User: The target is a bacterial cupin domain-containing protein: MMSLIDNIKFSFLYIDLYSMGKNWEFPQSIIPYNILRYIVKGEALFYINDETVKVKENQIVYIPKGCNMSCKSISDTFDFFSVRFTTLVSSEVYDILGKILWNS

The starting design is an 87-residue minibinder: EIEEFEAVIFIPGFRILSIKIYQYKKDGKYYFIFYIKDEDDDEEIEVTVIADDDGEDYTVTSNKPTIDSEILQIVLVIVQVLIKIKQ

The predicted pose of the binder on its target:
Amino acid sequence: MMSLIDNIKFSFLYIDLYSMGKNWEFPQSIIPYNILRYIVKGEALFYINDETVKVKENQIVYIPKGCNMSCKSISDTFDFFSVRFTTLVSSEVYDILGKILWNS
Amino acid sequence: EIEEFEAVIFIPGFRILSIKIYQYKKDGKYYFIFYIKDEDDDEEIEVTVIADDDGEDYTVTSNKPTIDSEILQIVLVIVQVLIKIKQ
Repeated sequence: MMSLIDNIKFSFLYIDLYSMGKNWEFPQSIIPYNILRYIVKGEALFYINDETVKVKENQIVYIPKGCNMSCKSISDTFDFFSVRFTTLVSSEVYDILGKILWNS
Repeated sequence: EIEEFEAVIFIPGFRILSIKIYQYKKDGKYYFIFYIKDEDDDEEIEVTVIADDDGEDYTVTSNKPTIDSEILQIVLVIVQVLIKIKQ
């Protein structure tokens, strides 16, 4: 199957590893960036808009910009990679891709 | 060696996607196979991403003729993150 988006490149605004303890909370806020988190160890509850999702080791959660999000660690340790990227990362890639796929 | 990941993707006000991801390396390239299932849709979307070691060049194929651009964006971001974590 032929792909139309060969050679598409991405850049990330920010990636870091976080290590949190029991009962750590990320307070409720409207997320100004897209956030992707990869759980390395432990468990947490994510409250995203009106939904509650439990995440654990080796799971990925994606929280798009504009969501009302909070989360709480429910394990003794909660380690995760957190990646922030704006519509810039998405829109720059999609602008290039859209120019090829949707504007042409 | 094949690694398996699971993702839960939130799309505001609309739906939650369940994604199974298989990753392996072959001939100096990363292979990612995504199995994507919408809660409200019986059909499973399969997306394969083949990336160079540095994560700069990608080939994307699918069992579907078209892929929602939001889903494709999420797939490609996940690929980049997984490549960088494995560095």

Where do they meet?

Expert: The binder's first strand pairs with the target's strand at Ile60 and Tyr62, while its helix covers a hydrophobic face including target Phe12, Leu36, Val83 and Phe85. All structures and effects here are predicted, and none is measured.

User: The first round substitutes binder Asn63His and Ile74Phe. Loop residue Asn63 has no steady contact, and helical Ile74 rests on target Tyr62. What happens?

Expert: The pair is predicted to bind worse. His63 makes no lasting contact and Phe74 still meets Tyr62, but the binder shifts. The ring may be too bulky, though neither substitution is isolated.

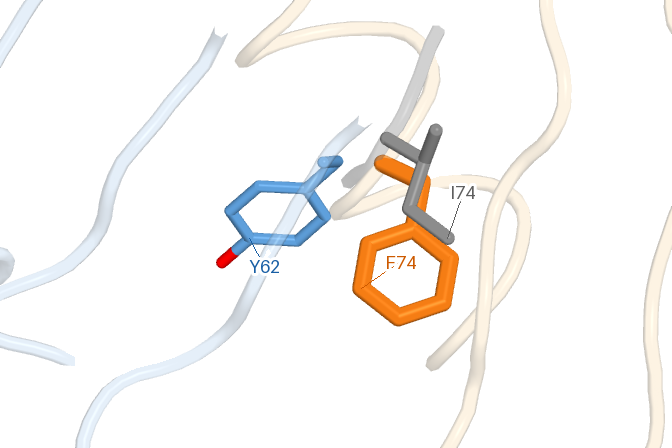
Ile74Phe beside target Tyr62, with the old side chain gray, the new one orange and target residues blue. Here and below, any dashes link polar atoms that lie close in one sampled model; only those that persist from model to model count as bonds in the text.

User: Back on the starting design, what about Phe10Leu with Asn63Glu? Binder Phe10, in the first strand, touches target Ile48, Glu51, Val53 and Val61.

Expert: Predicted binding is weaker. Leu10 loses Val61, and Glu63 finds no steady partner. Leucine may fill this patch less fully.

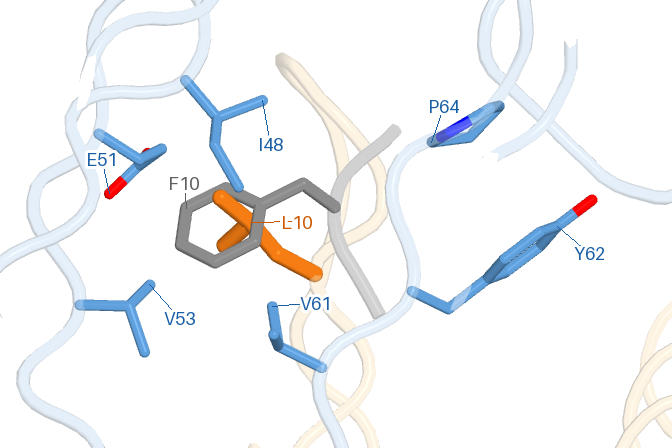
Phe10Leu near target Ile48, Glu51, Val53 and Val61.

User: And Phe10Asn at that patch, with Thr66Asp at a loop position lacking steady contact?

Expert: The modelled interaction gets weaker. Asn10 gains a backbone hydrogen bond to target Tyr62 but packs only against Val53, and the shifted binder loses helix contacts. Asp66 stays unengaged. A small polar residue probably suits this mostly greasy patch poorly.

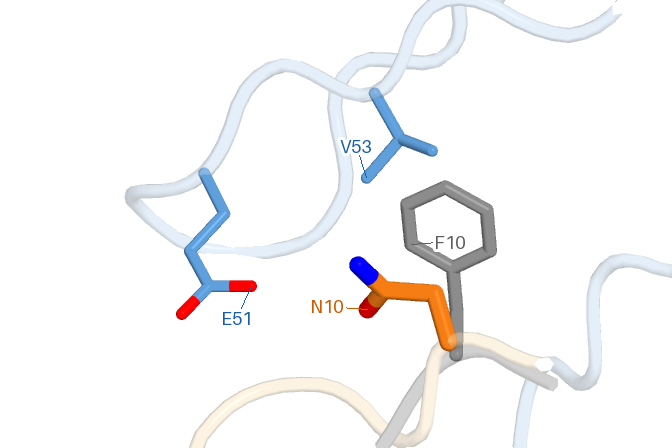
Phe10Asn near target Glu51 and Val53, with the old binder laid onto the new pose.

User: Suppose Phe10Leu comes with Pro12Glu? That binder loop proline lies against target Pro64 and Cys67.

Expert: This is predicted to weaken binding. In a shifted pose, Leu10 keeps only target Ile48, and Glu12 just grazes Pro64. Lost packing at either position could be responsible.

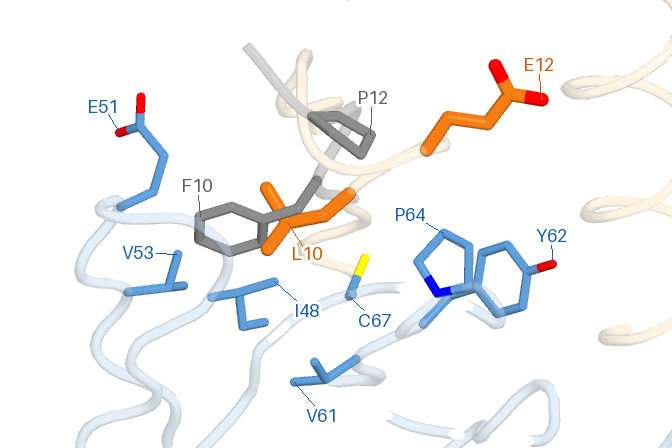
Phe10Leu and Pro12Glu near target Ile48, Val61, Pro64 and Cys67.

User: What does Val8Ile do? Binder Val8 forms backbone hydrogen bonds with target Ile60 and Tyr62.

Expert: Predicted binding is improved, making this the current lead. Those bonds persist, the pose adjusts, and binder Ile16 reaches target Glu51. Isoleucine also favors strands, and its extra bulk may reseat the binder, though its own contacts don't explain the gain.

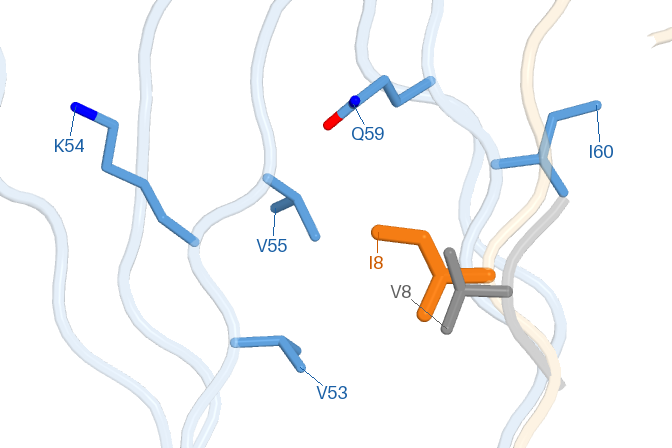
Val8Ile near target Val53, Gln59 and Ile60.

User: On that lead, how about Phe10Gln with Ile78Val? Binder Phe10 now contacts target Ile48, Val53 and Val61 and bonds to Tyr62's backbone; helical Ile78 skims Leu36 and Ile60.

Expert: Predicted binding is much weaker. Gln10 touches only Ile48 and Glu51, and binder positions 8 and 10 both lose their bonds to Tyr62. Val78 still skims its neighbors. Loosened strand pairing is a plausible cause.

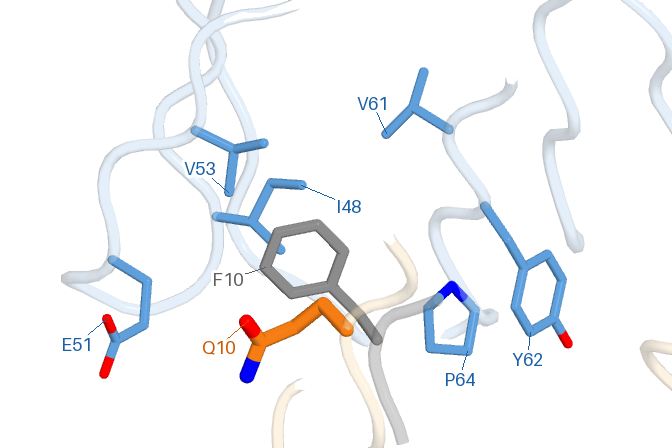
Phe10Gln near target Ile48, Glu51, Val53 and Tyr62.

User: Next are Ile16Ala and Leu82Ile. Ile16, in the binder's second strand, touches target Glu51, and helical Leu82 brushes Ile60.

Expert: Predicted binding is essentially unchanged, so neither is kept. Ala16 nearly lets go of Glu51, while Ile82 settles against Ile60. These effects may be minor or may cancel.

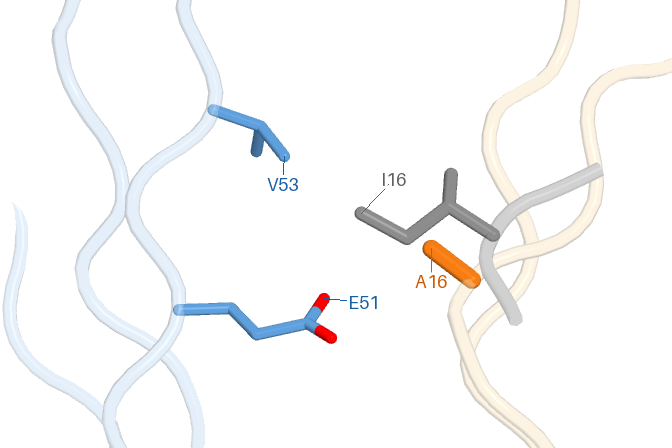
Ile16Ala near target Glu51 and Val53.

User: What about Phe10Ser alone, at the binder position touching target Ile48, Val53 and Val61?

Expert: It is predicted to bind worse. Serine keeps Ile48 and the backbone bond to target Tyr62 but loses both valines, and new contacts elsewhere don't compensate. This single substitution suggests that the ring's hydrophobic coverage matters.

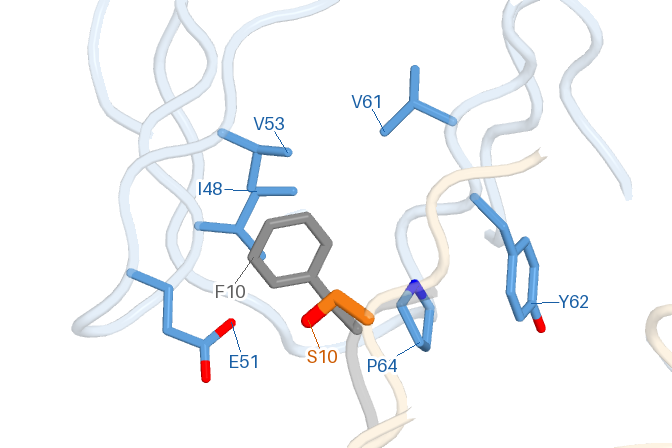
Phe10Ser near target Ile48, Val53, Val61 and Tyr62.

User: In the binder's helix, Val77 sits on target Phe10 and Phe85. How does Val77Ile fare?

Expert: Predicted binding stays about level, and the current lead stands. Ile77 adds target Phe12 as the pose moves. This aromatic surface seems to accept either branched side chain.

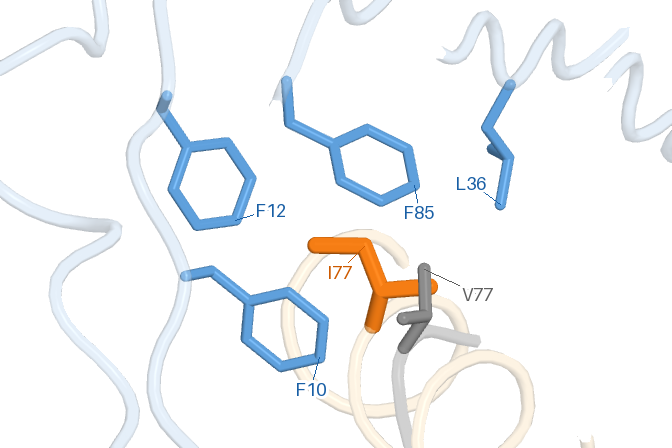
Val77Ile near target Phe10, Phe12 and Phe85.

User: And Gln80Leu with Val81Leu, further along the helix? Gln80 touches target Phe12, and Val81 touches Phe12, Leu36 and Val83.

Expert: Together they are predicted to strengthen binding, and both join the current lead. Leu81 contacts target Phe81 and Val83, while Leu80 only brushes Ile5. The binder shifts, its Tyr58 meeting target Ser3 and Leu4 and its Gln73 hydrogen-bonding to Thr87. Leucine's longer reach at 81 and its preference for helices may help, but the credit can't be divided.

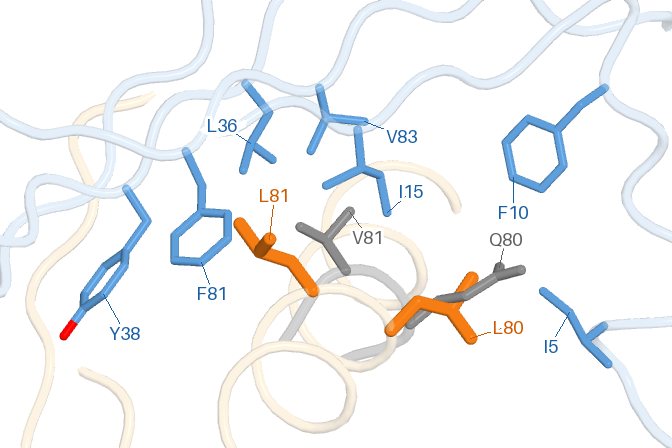
Val81Leu and Gln80Leu near target Ile5, Phe81 and Val83.

User: What follows from Ala7Val with Ile78Val? Ala7, in the binder's first strand, touches target Ile60, and Ile78 now contacts Leu36 and Ile60.

Expert: Predicted binding is reduced. Val7 keeps Ile60, Val78 loses it, and binder Phe10 slips off target Val61. Despite new contacts with target Asn58, moving bulk from helix to strand may spoil the fit.

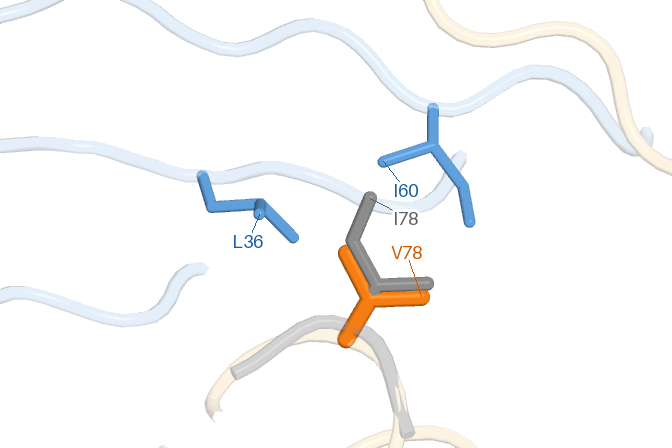
Ile78Val near target Leu36 and Ile60.

User: How about Ile9Leu and Ser69Leu? Binder Ile9 lies against target Tyr62, and helical Ser69 against Tyr94.

Expert: The modelled interaction gets stronger, so both enter the current lead. Leu9 retains Tyr62, and Leu69 contacts target Ile8 and Val93. Binder Ile8 and Ile11 gain target Val61 and Tyr62 respectively, although binder Tyr58 loses its contacts. Covering nonpolar surface with Leu69 is a likely benefit, but Leu9 may contribute too.

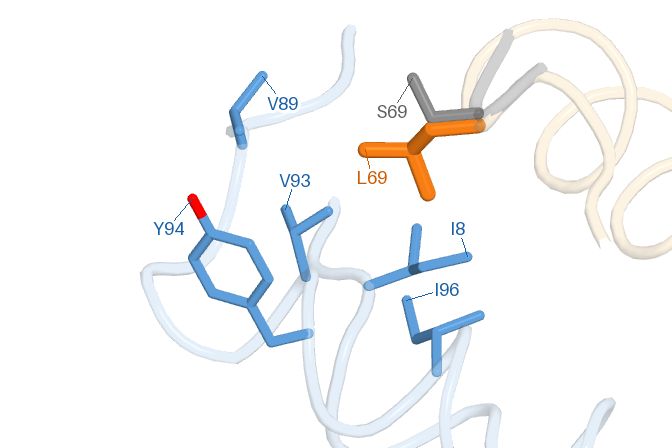
Ser69Leu near target Ile8, Val93 and Tyr94.

User: What if binder Ile74, still resting on target Tyr62, undergoes Ile74Glu?

Expert: It is predicted to bind far worse. No reliable bound arrangement emerges, so its contacts can't be described. Burying a charge where a hydrophobic side chain sat is probably costly.

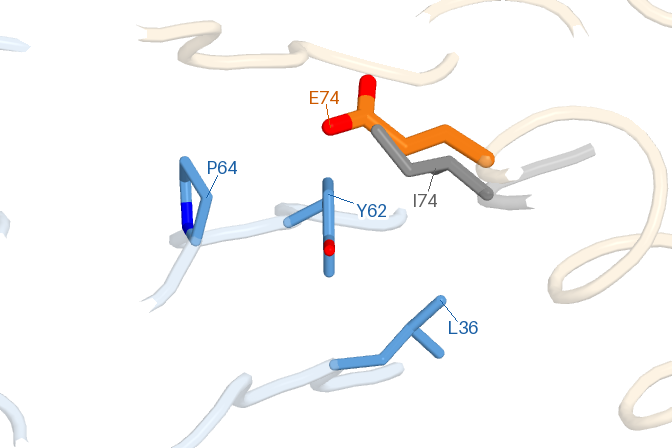
Ile74Glu near target Leu36, Tyr62 and Pro64.

User: And Ile45Val, in the binder's fourth strand, where Ile45 has no steady target contact?

Expert: Predicted binding hardly changes, and the substitution is dropped. Val45 also stays clear of the target, which probably explains the tolerance, although the binder's helix picks up contacts as the pose shifts.

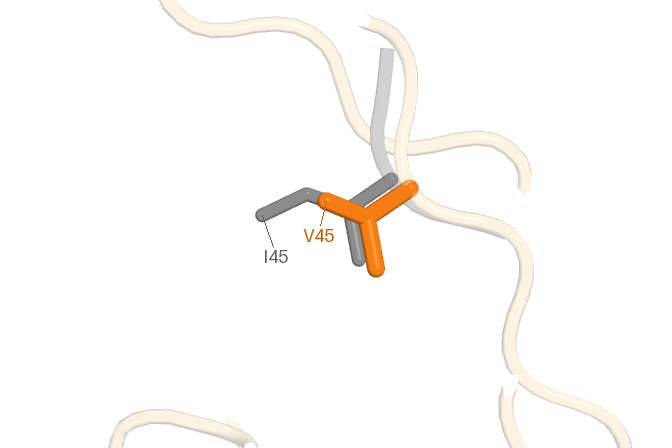
Ile45Val, with no target residue close enough to be drawn.

User: What about Leu9Glu with Asp57Glu? Binder Leu9 touches target Tyr62, while loop residue Asp57 has no lasting partner.

Expert: Predicted binding is greatly reduced. Glu9 takes over the hydrogen bonds to target Gln59 and Ile60 that binder Glu6 made, and binder Phe5 leaves Tyr38. Glu57 remains unengaged. The strand seems to slide out of register, perhaps to keep the new charge off Tyr62.

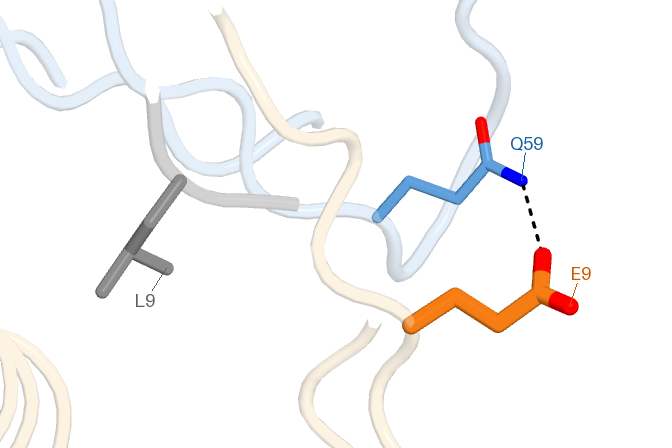
Leu9Glu near target Gln59, with the old binder laid onto the new pose.

User: How do Glu6Ala and Ile74Met fare? Binder Glu6 hydrogen-bonds to target Gln59 and to the backbone at Asn58 and Ile60; Ile74 touches Tyr62.

Expert: The modelled interaction gets much weaker. Of those bonds, Ala6 keeps only the one to Ile60, and Met74 moves from Tyr62 to Leu36. Binder Ile11, Pro12 and Ile16 also lose contacts. Either the missing polar anchor or the more flexible methionine could unsettle the pose.

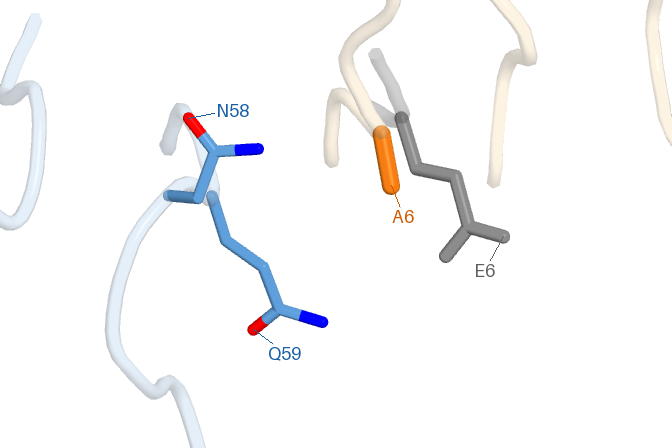
Glu6Ala near target Asn58 and Gln59.

User: And Val77Ile with Leu80Phe? Binder Val77 touches target Phe10 and Phe85, while Leu80 now has no steady contact.

Expert: Predicted binding is about the same, so neither is retained. Ile77 keeps both partners and Phe80 reaches target Ile15, but binder Gln73 loses Thr87. The gain and loss may offset each other.

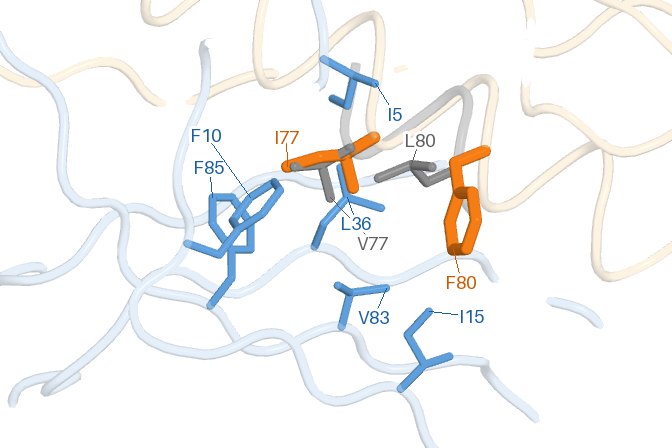
Val77Ile and Leu80Phe near target Phe10, Ile15 and Phe85.

User: Which design comes out best, and what does this target want?

Expert: The current lead, carrying Val8Ile, Ile9Leu, Ser69Leu, Gln80Leu and Val81Leu, is predicted to bind far better than the start, with a confidently modelled interface.

Its sequence is: EIEEFEAILFIPGFRILSIKIYQYKKDGKYYFIFYIKDEDDDEEIEVTVIADDDGEDYTVTSNKPTIDLEILQIVLVIVLLLIKIKQ

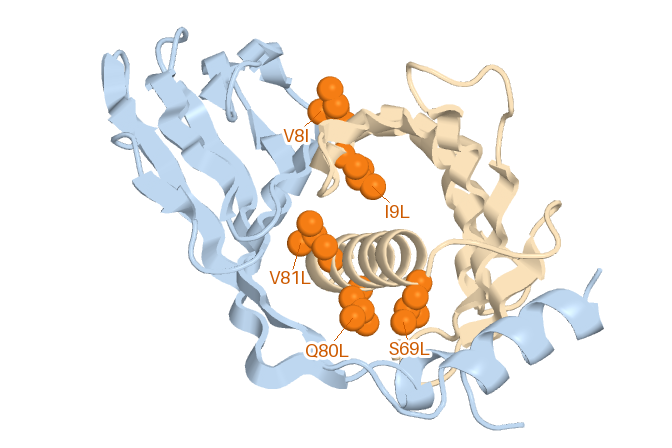
The final complex, with the target pale blue, the binder pale orange and side chains that differ from the start as orange spheres.

The predictions favor a binder strand paired in register along target Asn58 to Tyr62. Binder Glu6 supplies hydrogen bonds, Ile8 and a large hydrophobic Phe10 cover target Val53 and Val61, and a nonpolar residue at 9 lies on Tyr62.

On the binder's helix, they favor aliphatic side chains: Leu69 against target Ile8 and Val93, Ile74 against Tyr62, valine or isoleucine at 77 against Phe85, and Leu81 against Phe81 and Val83. Both leucines arrived in paired substitutions, so their individual value is uncertain.

The predictions argue against shrinking binder Phe10 or making it polar, and against a charge at 74. From paired substitutions only, they also disfavor a charge at 9, trimming Glu6 or Ile78, and phenylalanine or methionine at 74.